Student: Which surface of this Halobacteriales thioredoxin does the nanobody cover? Here are the sequences, each numbered sequentially rather than by an antibody scheme.

Target: MTTDIETDASAPTEPVHVDGQSELNDAVADYDVVLADFYADWCGPCQMLEPVVEALAAETDAAVAKVDVDENQQLATAYGVRGVPTLVLFADGEQVEEIVGVQGEDELRSLVEQYTA

Starting nanobody: QVQLQESGGGVVGPGGSLRLACAFSGRIDSNWAFAWFRQTPGEERDFVAAIRLSDGKTSYGDFVEGRFTITRDNAKNTVNLQMNFLKPEDTADYYCAARDLSGFRVIYDYWGQGTQVTVSS

Tutor: It covers the target's W42, C43 and P45, the loop from V81 to V84, and a polar patch including D41, D70, E71, Q73 and Q74. CDR3 does most of the covering, helped by CDR2 and the framework. All structures and binding effects here are computed, not measured.

Student: Taking that nanobody as the baseline, the first trial is S59V+F104V. In CDR2, S59 hydrogen-bonds to the backbone of target D70. In CDR3, F104 rests against target W42, C43, P45 and V84, with a backbone hydrogen bond to V84. What happens?

Tutor: Predicted affinity is far lower, and the nanobody cannot be placed reliably. Valine has no hydroxyl and covers much less than an aromatic ring, so either mutation could be responsible.

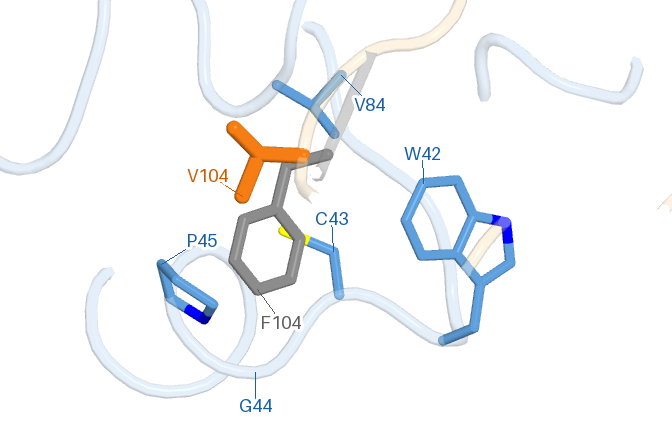
F104V beside target W42, C43, P45 and V84, with the old side chain gray, the new one orange and target residues blue. These views use one predicted model apiece and draw its polar contacts as dashes; some don't hold up in repeat predictions, and the text doesn't count them.

Student: What about R52Y+L101H? Both R52 in CDR2 and L101 in CDR3 lean on the target's W42, and R52 also forms a salt bridge with its D70.

Tutor: That is a predicted loss, with an uncertain binding position. Tyrosine cannot make the salt bridge, and histidine puts a more polar group by the tryptophan; both plausibly hurt.

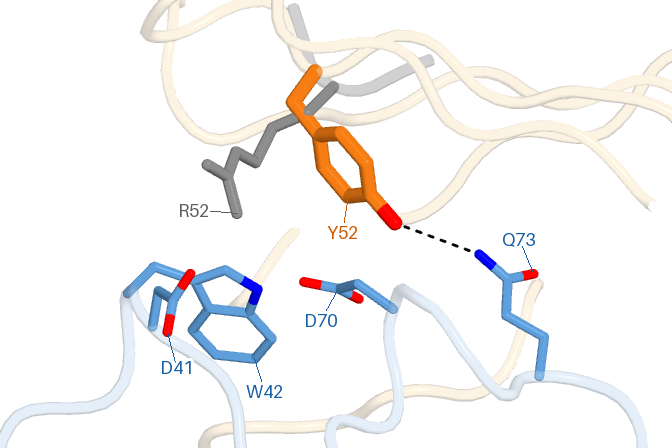
R52Y near target D41, W42, D70 and Q73.

Student: And R52K+I107F+Y108F? Besides R52, this changes CDR3's I107, which lies against target R82, and Y108, which hydrogen-bonds to target Q73.

Tutor: It is a much poorer predicted binder, without a dependable model of the complex. Lysine keeps the charge but lacks arginine's flat, branched tip. Position 107 also gets bulkier and 108 loses its hydroxyl, so the cause is unresolved.

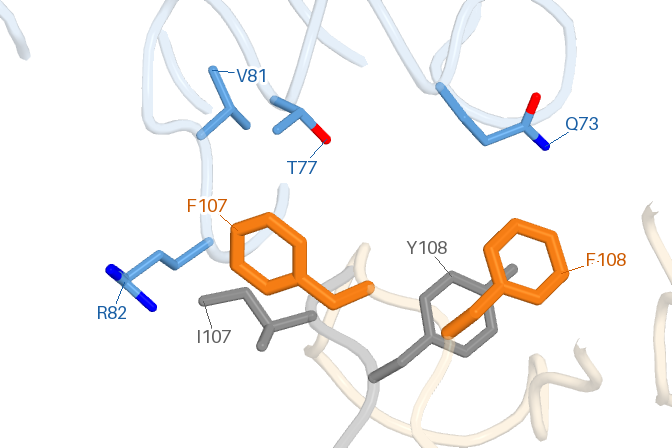
I107F and Y108F near target Q73, V81 and R82.

Student: Next is K57R+F104Y+I107S. CDR2's K57 forms salt bridges with target D41 and E71, while F104 sits by the target's W42 and I107 by its R82.

Tutor: This is predicted to diminish binding, and the placement is doubtful. The first two substitutions are chemically modest, whereas serine removes most of the surface facing R82. That makes I107S a suspect, though nothing isolates it.

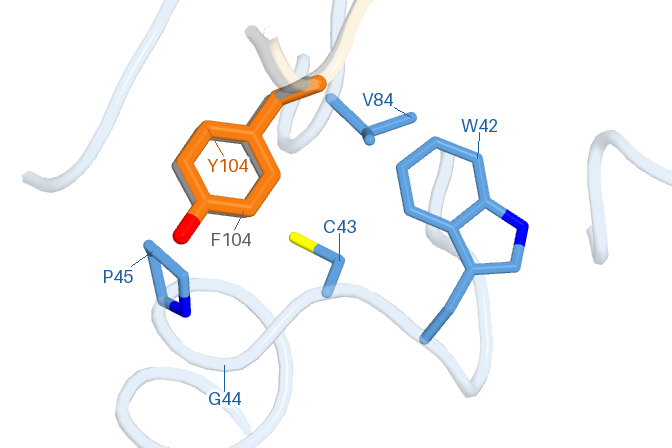
F104Y beside target W42, C43, P45 and V84.

Student: How does F104Y+V106L+I107E fare? The new position is CDR3's V106, nestled among target V69, V81, R82, G83 and V84, with a backbone hydrogen bond to R82.

Tutor: It is a predicted gain and becomes the baseline. Y104 keeps W42, C43, P45 and the backbone bond to V84, L106 keeps valine's contacts, and E107 forms a salt bridge with R82. Binder K57 adds contacts with target D68, D70 and E71, while binder D46 and F47 lose hydrogen bonds to target Q74, and S59 loses its bond to D70. The charge pair and a fuller hydrophobic fit are plausible reasons. F104Y was also in the previous trial, so its companions evidently matter.

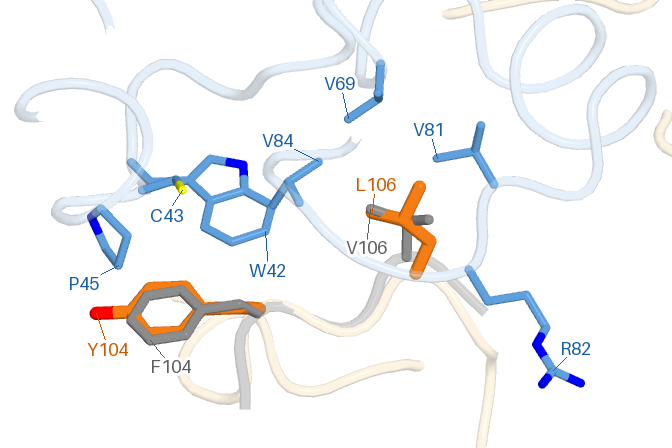
V106L and F104Y among target W42, P45, V69, V81, R82 and V84.

Student: From there, what does Y104F+E107P do? Y104 covers target W42, C43 and P45, and E107 pairs with target R82.

Tutor: Predicted affinity is much lower, and no trustworthy arrangement emerges. Phenylalanine served at 104 in the starting design, so proline is the likelier cause: it removes the charge and constrains the backbone next to L106's hydrogen bond.

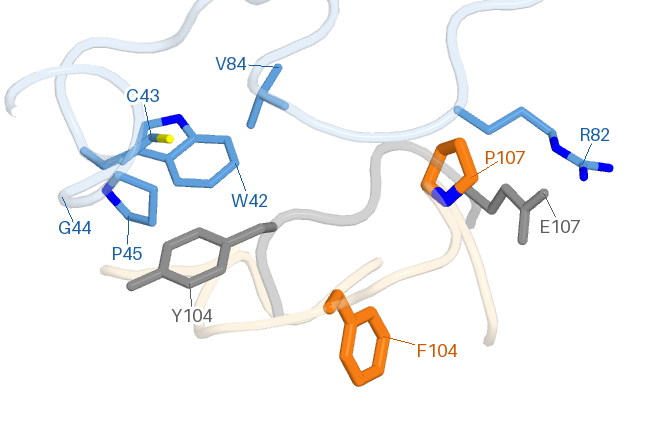
Y104F and E107P, overlaid on the earlier design's pose, near target W42, P45, R82 and V84.

Student: Now R99N+L101V+R105D, all in CDR3. R99 has a salt bridge with target D70, L101 touches target W42, and R105 only grazes target R82 and G83.

Tutor: The result is a large predicted loss, with the position on the target unclear. Asparagine gives up the charge pairing and valine may fall short of W42. An aspartate near R82 sounds attractive, but its own effect is hidden in this combination.

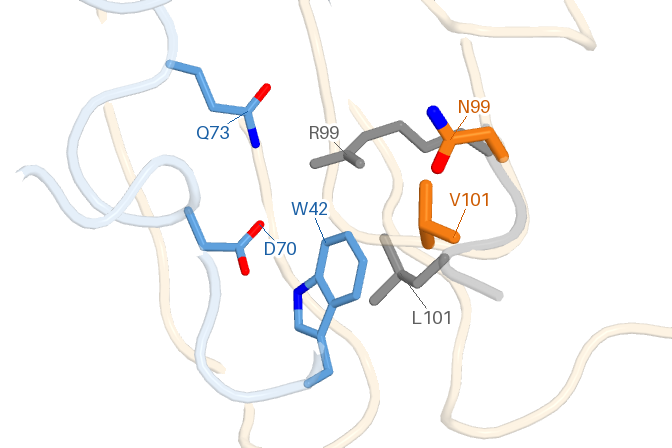
R99N and L101V, overlaid on the earlier design's pose, near target W42, D70 and Q73.

Student: What of S59F+R105S? In this baseline, S59 touches target E71 and hydrogen-bonds to the backbone of E71 and Q73. R105 still just skims the target.

Tutor: This is a better predicted binder, and both mutations carry forward. F59 lies against target D70 and E71, S105 makes only glancing contact, and L106 now reaches target W42. Binder K57 loses its salt bridges to D41 and D68 and its contact with D70. The ring's broad surface may outweigh the lost polar bonds, and removing a positive charge near R82 may help too.

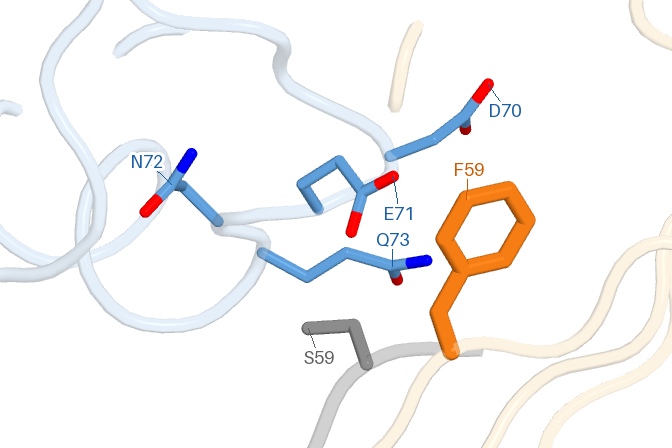
S59F beside target D70, E71 and Q73.

Student: Then A50L+G103R? CDR2's A50 brushes target Q73, and CDR3's G103 has no lasting contact with the target.

Tutor: The pair is predicted to boost binding, giving a new baseline. L50 reaches target D70, while R103 finds no consistent partner. Binder S105 gains a hydrogen bond to R82's backbone, but K57 loses its salt bridge to E71 and Y108 its bond to Q73. Leucine may fill a gap, or replacing glycine may steady the loop.

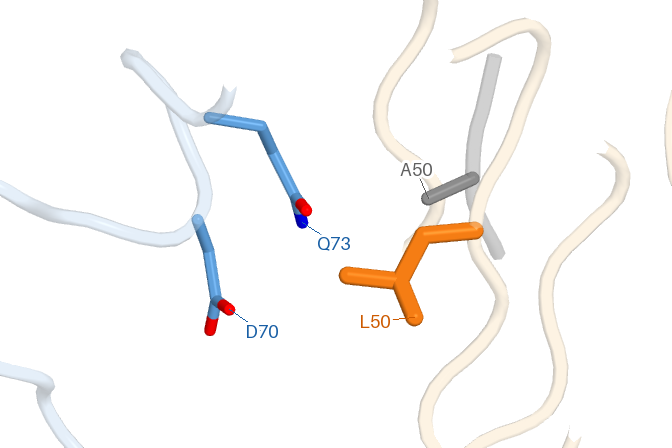
A50L near target D70 and Q73.

Student: How about L50Q+F59K? Both old residues lie against target D70, and F59 also against E71.

Tutor: Predicted affinity is far lower, and the model settles on no convincing placement. Although lysine looks complementary to those acids, this patch may favor nonpolar cover from these positions over long, flexible polar side chains.

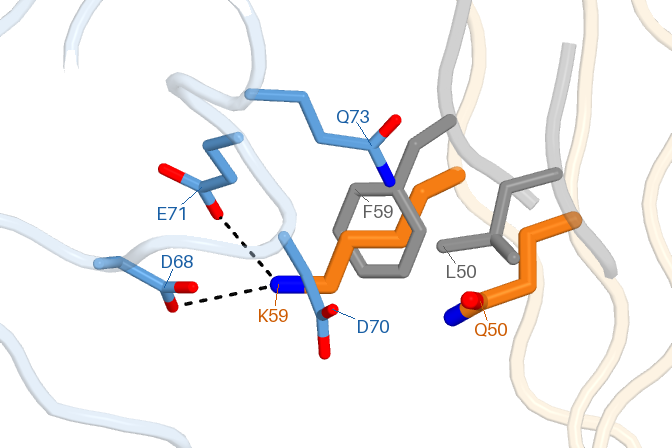
F59K and L50Q near target D68, D70, E71 and Q73.

Student: What happens with F34M+T58A+D109I? These sit in CDR1, CDR2 and CDR3 respectively, and none keeps in touch with the target.

Tutor: They give a predicted gain and join the baseline. The new residues also stay off the target, and binder L50 and R99 lose their contact and salt bridge with D70. The contacts do not explain this result; an effect on the nanobody's own shape is possible.

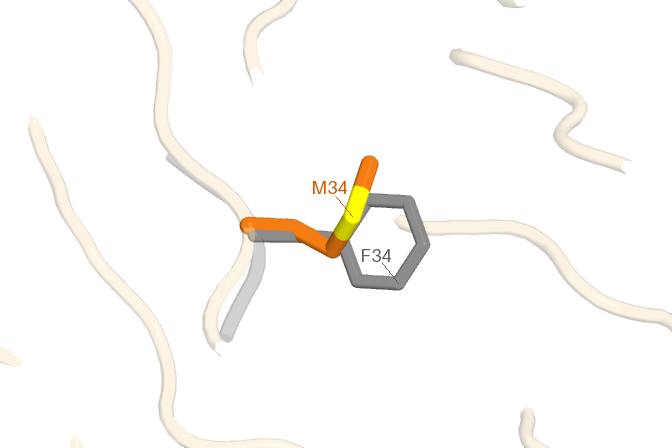
F34M, with no target residue close enough to draw.

Student: And Y104F+L106I+E107R? Y104 covers target W42, C43, P45 and V84; L106 touches W42, V69 and V81 through V84; and E107 pairs with R82.

Tutor: That makes a much poorer predicted binder. Both backbone hydrogen bonds survive, but F104 loses side-chain contact with V84, and I106 no longer reaches G83 or V84. R107 touches R82 with a like charge in place of the salt bridge. Repulsion and a looser fit probably outweigh the contacts that binder L50, K57 and R99 regain with target D70 and D41.

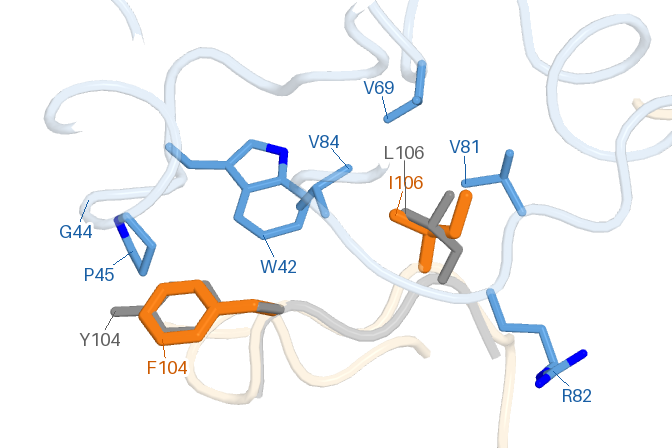
L106I and Y104F among target W42, P45, V69, V81, R82 and V84.

Student: What does R52K+Y104R do? R52 now bridges to both D41 and D70 on the target and leans on W42, which Y104 also touches.

Tutor: It is predicted to diminish binding sharply, leaving no credible pose. Arginine at 104 brings charge to a largely nonpolar patch, and lysine at 52 may be less able to span both acids.

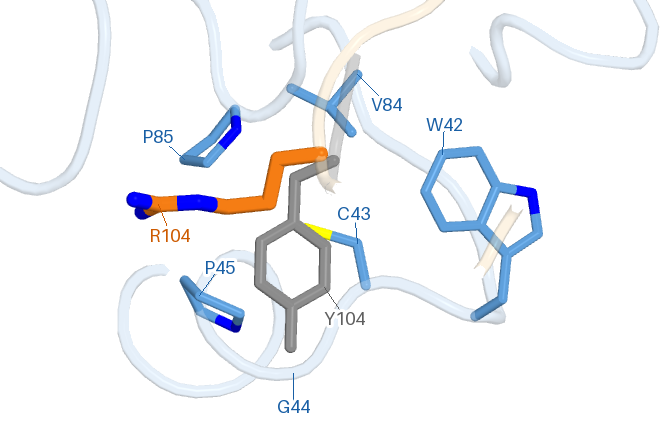
Y104R beside target W42, C43, P45 and V84.

Student: Consider Y104I+L106W. Y104 lies over target C43 and P45, and L106 sits among target V69, V81 and V84.

Tutor: Here the predicted loss is large, and the docking is uncertain. Isoleucine lacks the ring's flat face, and tryptophan may be too big for a site that accommodates valine or leucine.

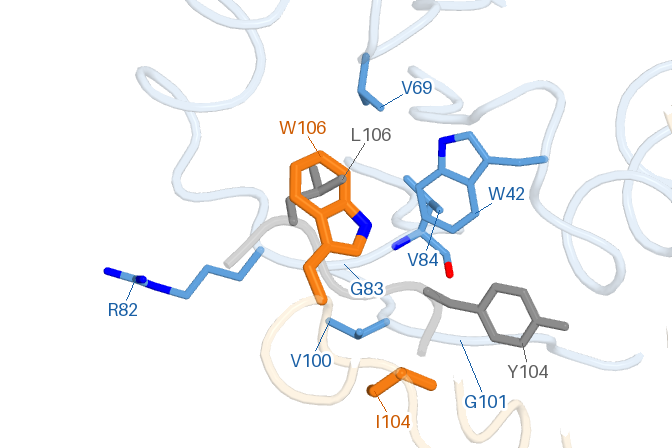
L106W and Y104I near target W42, V69, R82, G83 and V84.

Student: And R99Q+Y104I+L106M? Y104 and L106 hold those same patches, while R99 now only skirts target D70 and Q73.

Tutor: Again predicted affinity is far lower, with no reliable placement. Methionine is a milder change than tryptophan and R99 has little contact to lose, which points toward the shared Y104I without proving it.

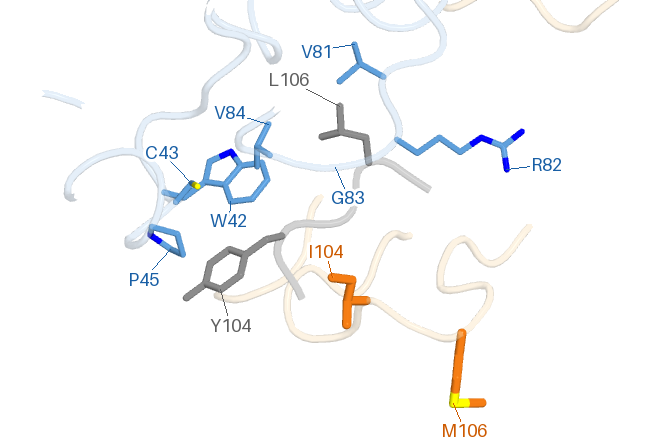
Y104I and L106M, overlaid on the earlier design's pose, near target W42, P45, V81, R82 and V84.

Student: What about R52G+R99K+L101I? R52 holds target D41, D70 and W42, R99 lightly touches D70 and Q73, and L101 rests on W42.

Tutor: It is a far poorer predicted binder. K99 and I101 keep their predecessors' contacts, but G52 loses its hold on the target. Removing that arginine is the most likely cause.

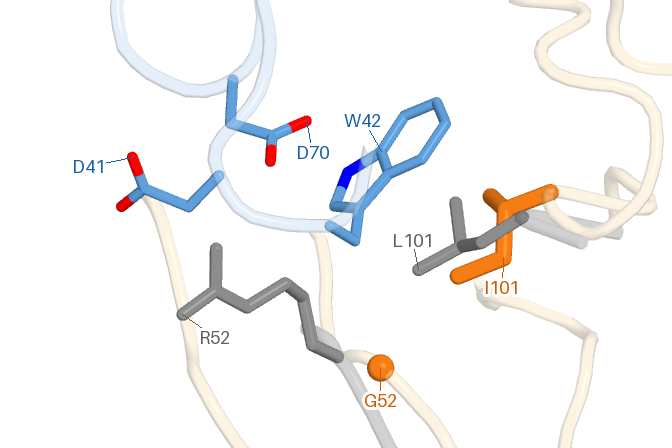
R52G and L101I near target D41, W42 and D70.

Student: Which design is best overall?

Tutor: The baseline carrying F34M+A50L+T58A+S59F+G103R+F104Y+R105S+V106L+I107E+D109I. It is a far better predicted binder than the start, and its interface is modelled with confidence.

Final nanobody: QVQLQESGGGVVGPGGSLRLACAFSGRIDSNWAMAWFRQTPGEERDFVALIRLSDGKAFYGDFVEGRFTITRDNAKNTVNLQMNFLKPEDTADYYCAARDLSRYSLEYIYWGQGTQVTVSS

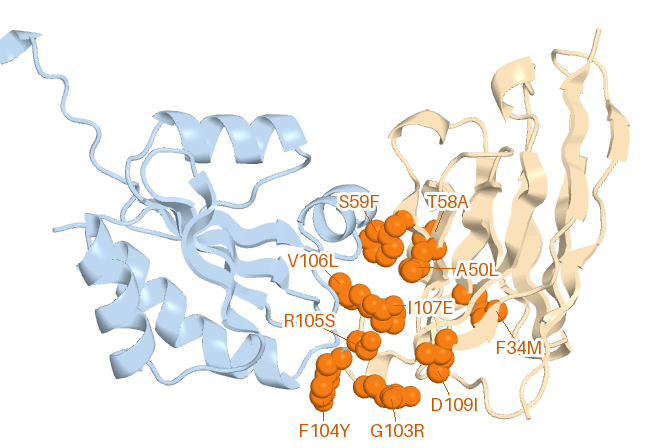
The final complex, with the target pale blue, the binder pale orange and side chains that differ from the start as orange spheres.

Student: So what does this target want from a binder?

Tutor: The predictions favor an aromatic ring at binder position 104, over target W42, C43 and P45, and a medium-sized aliphatic residue such as leucine at 106, against V69 and the V81 to V84 loop. These positions also make backbone hydrogen bonds to V84 and R82. Glutamate suits 107, opposite R82, and arginine suits 52, where it joins D41, D70 and W42. Nonpolar cover completes the interface, with binder L101 on W42, F59 on D70 and E71, and framework F47 on Q73.

They disfavor replacing R52, losing the ring at 104, very bulky residues at 106, proline or positive charge at 107, and long polar side chains at 50 and 59. Since every trial combines mutations, each of these preferences is an inference.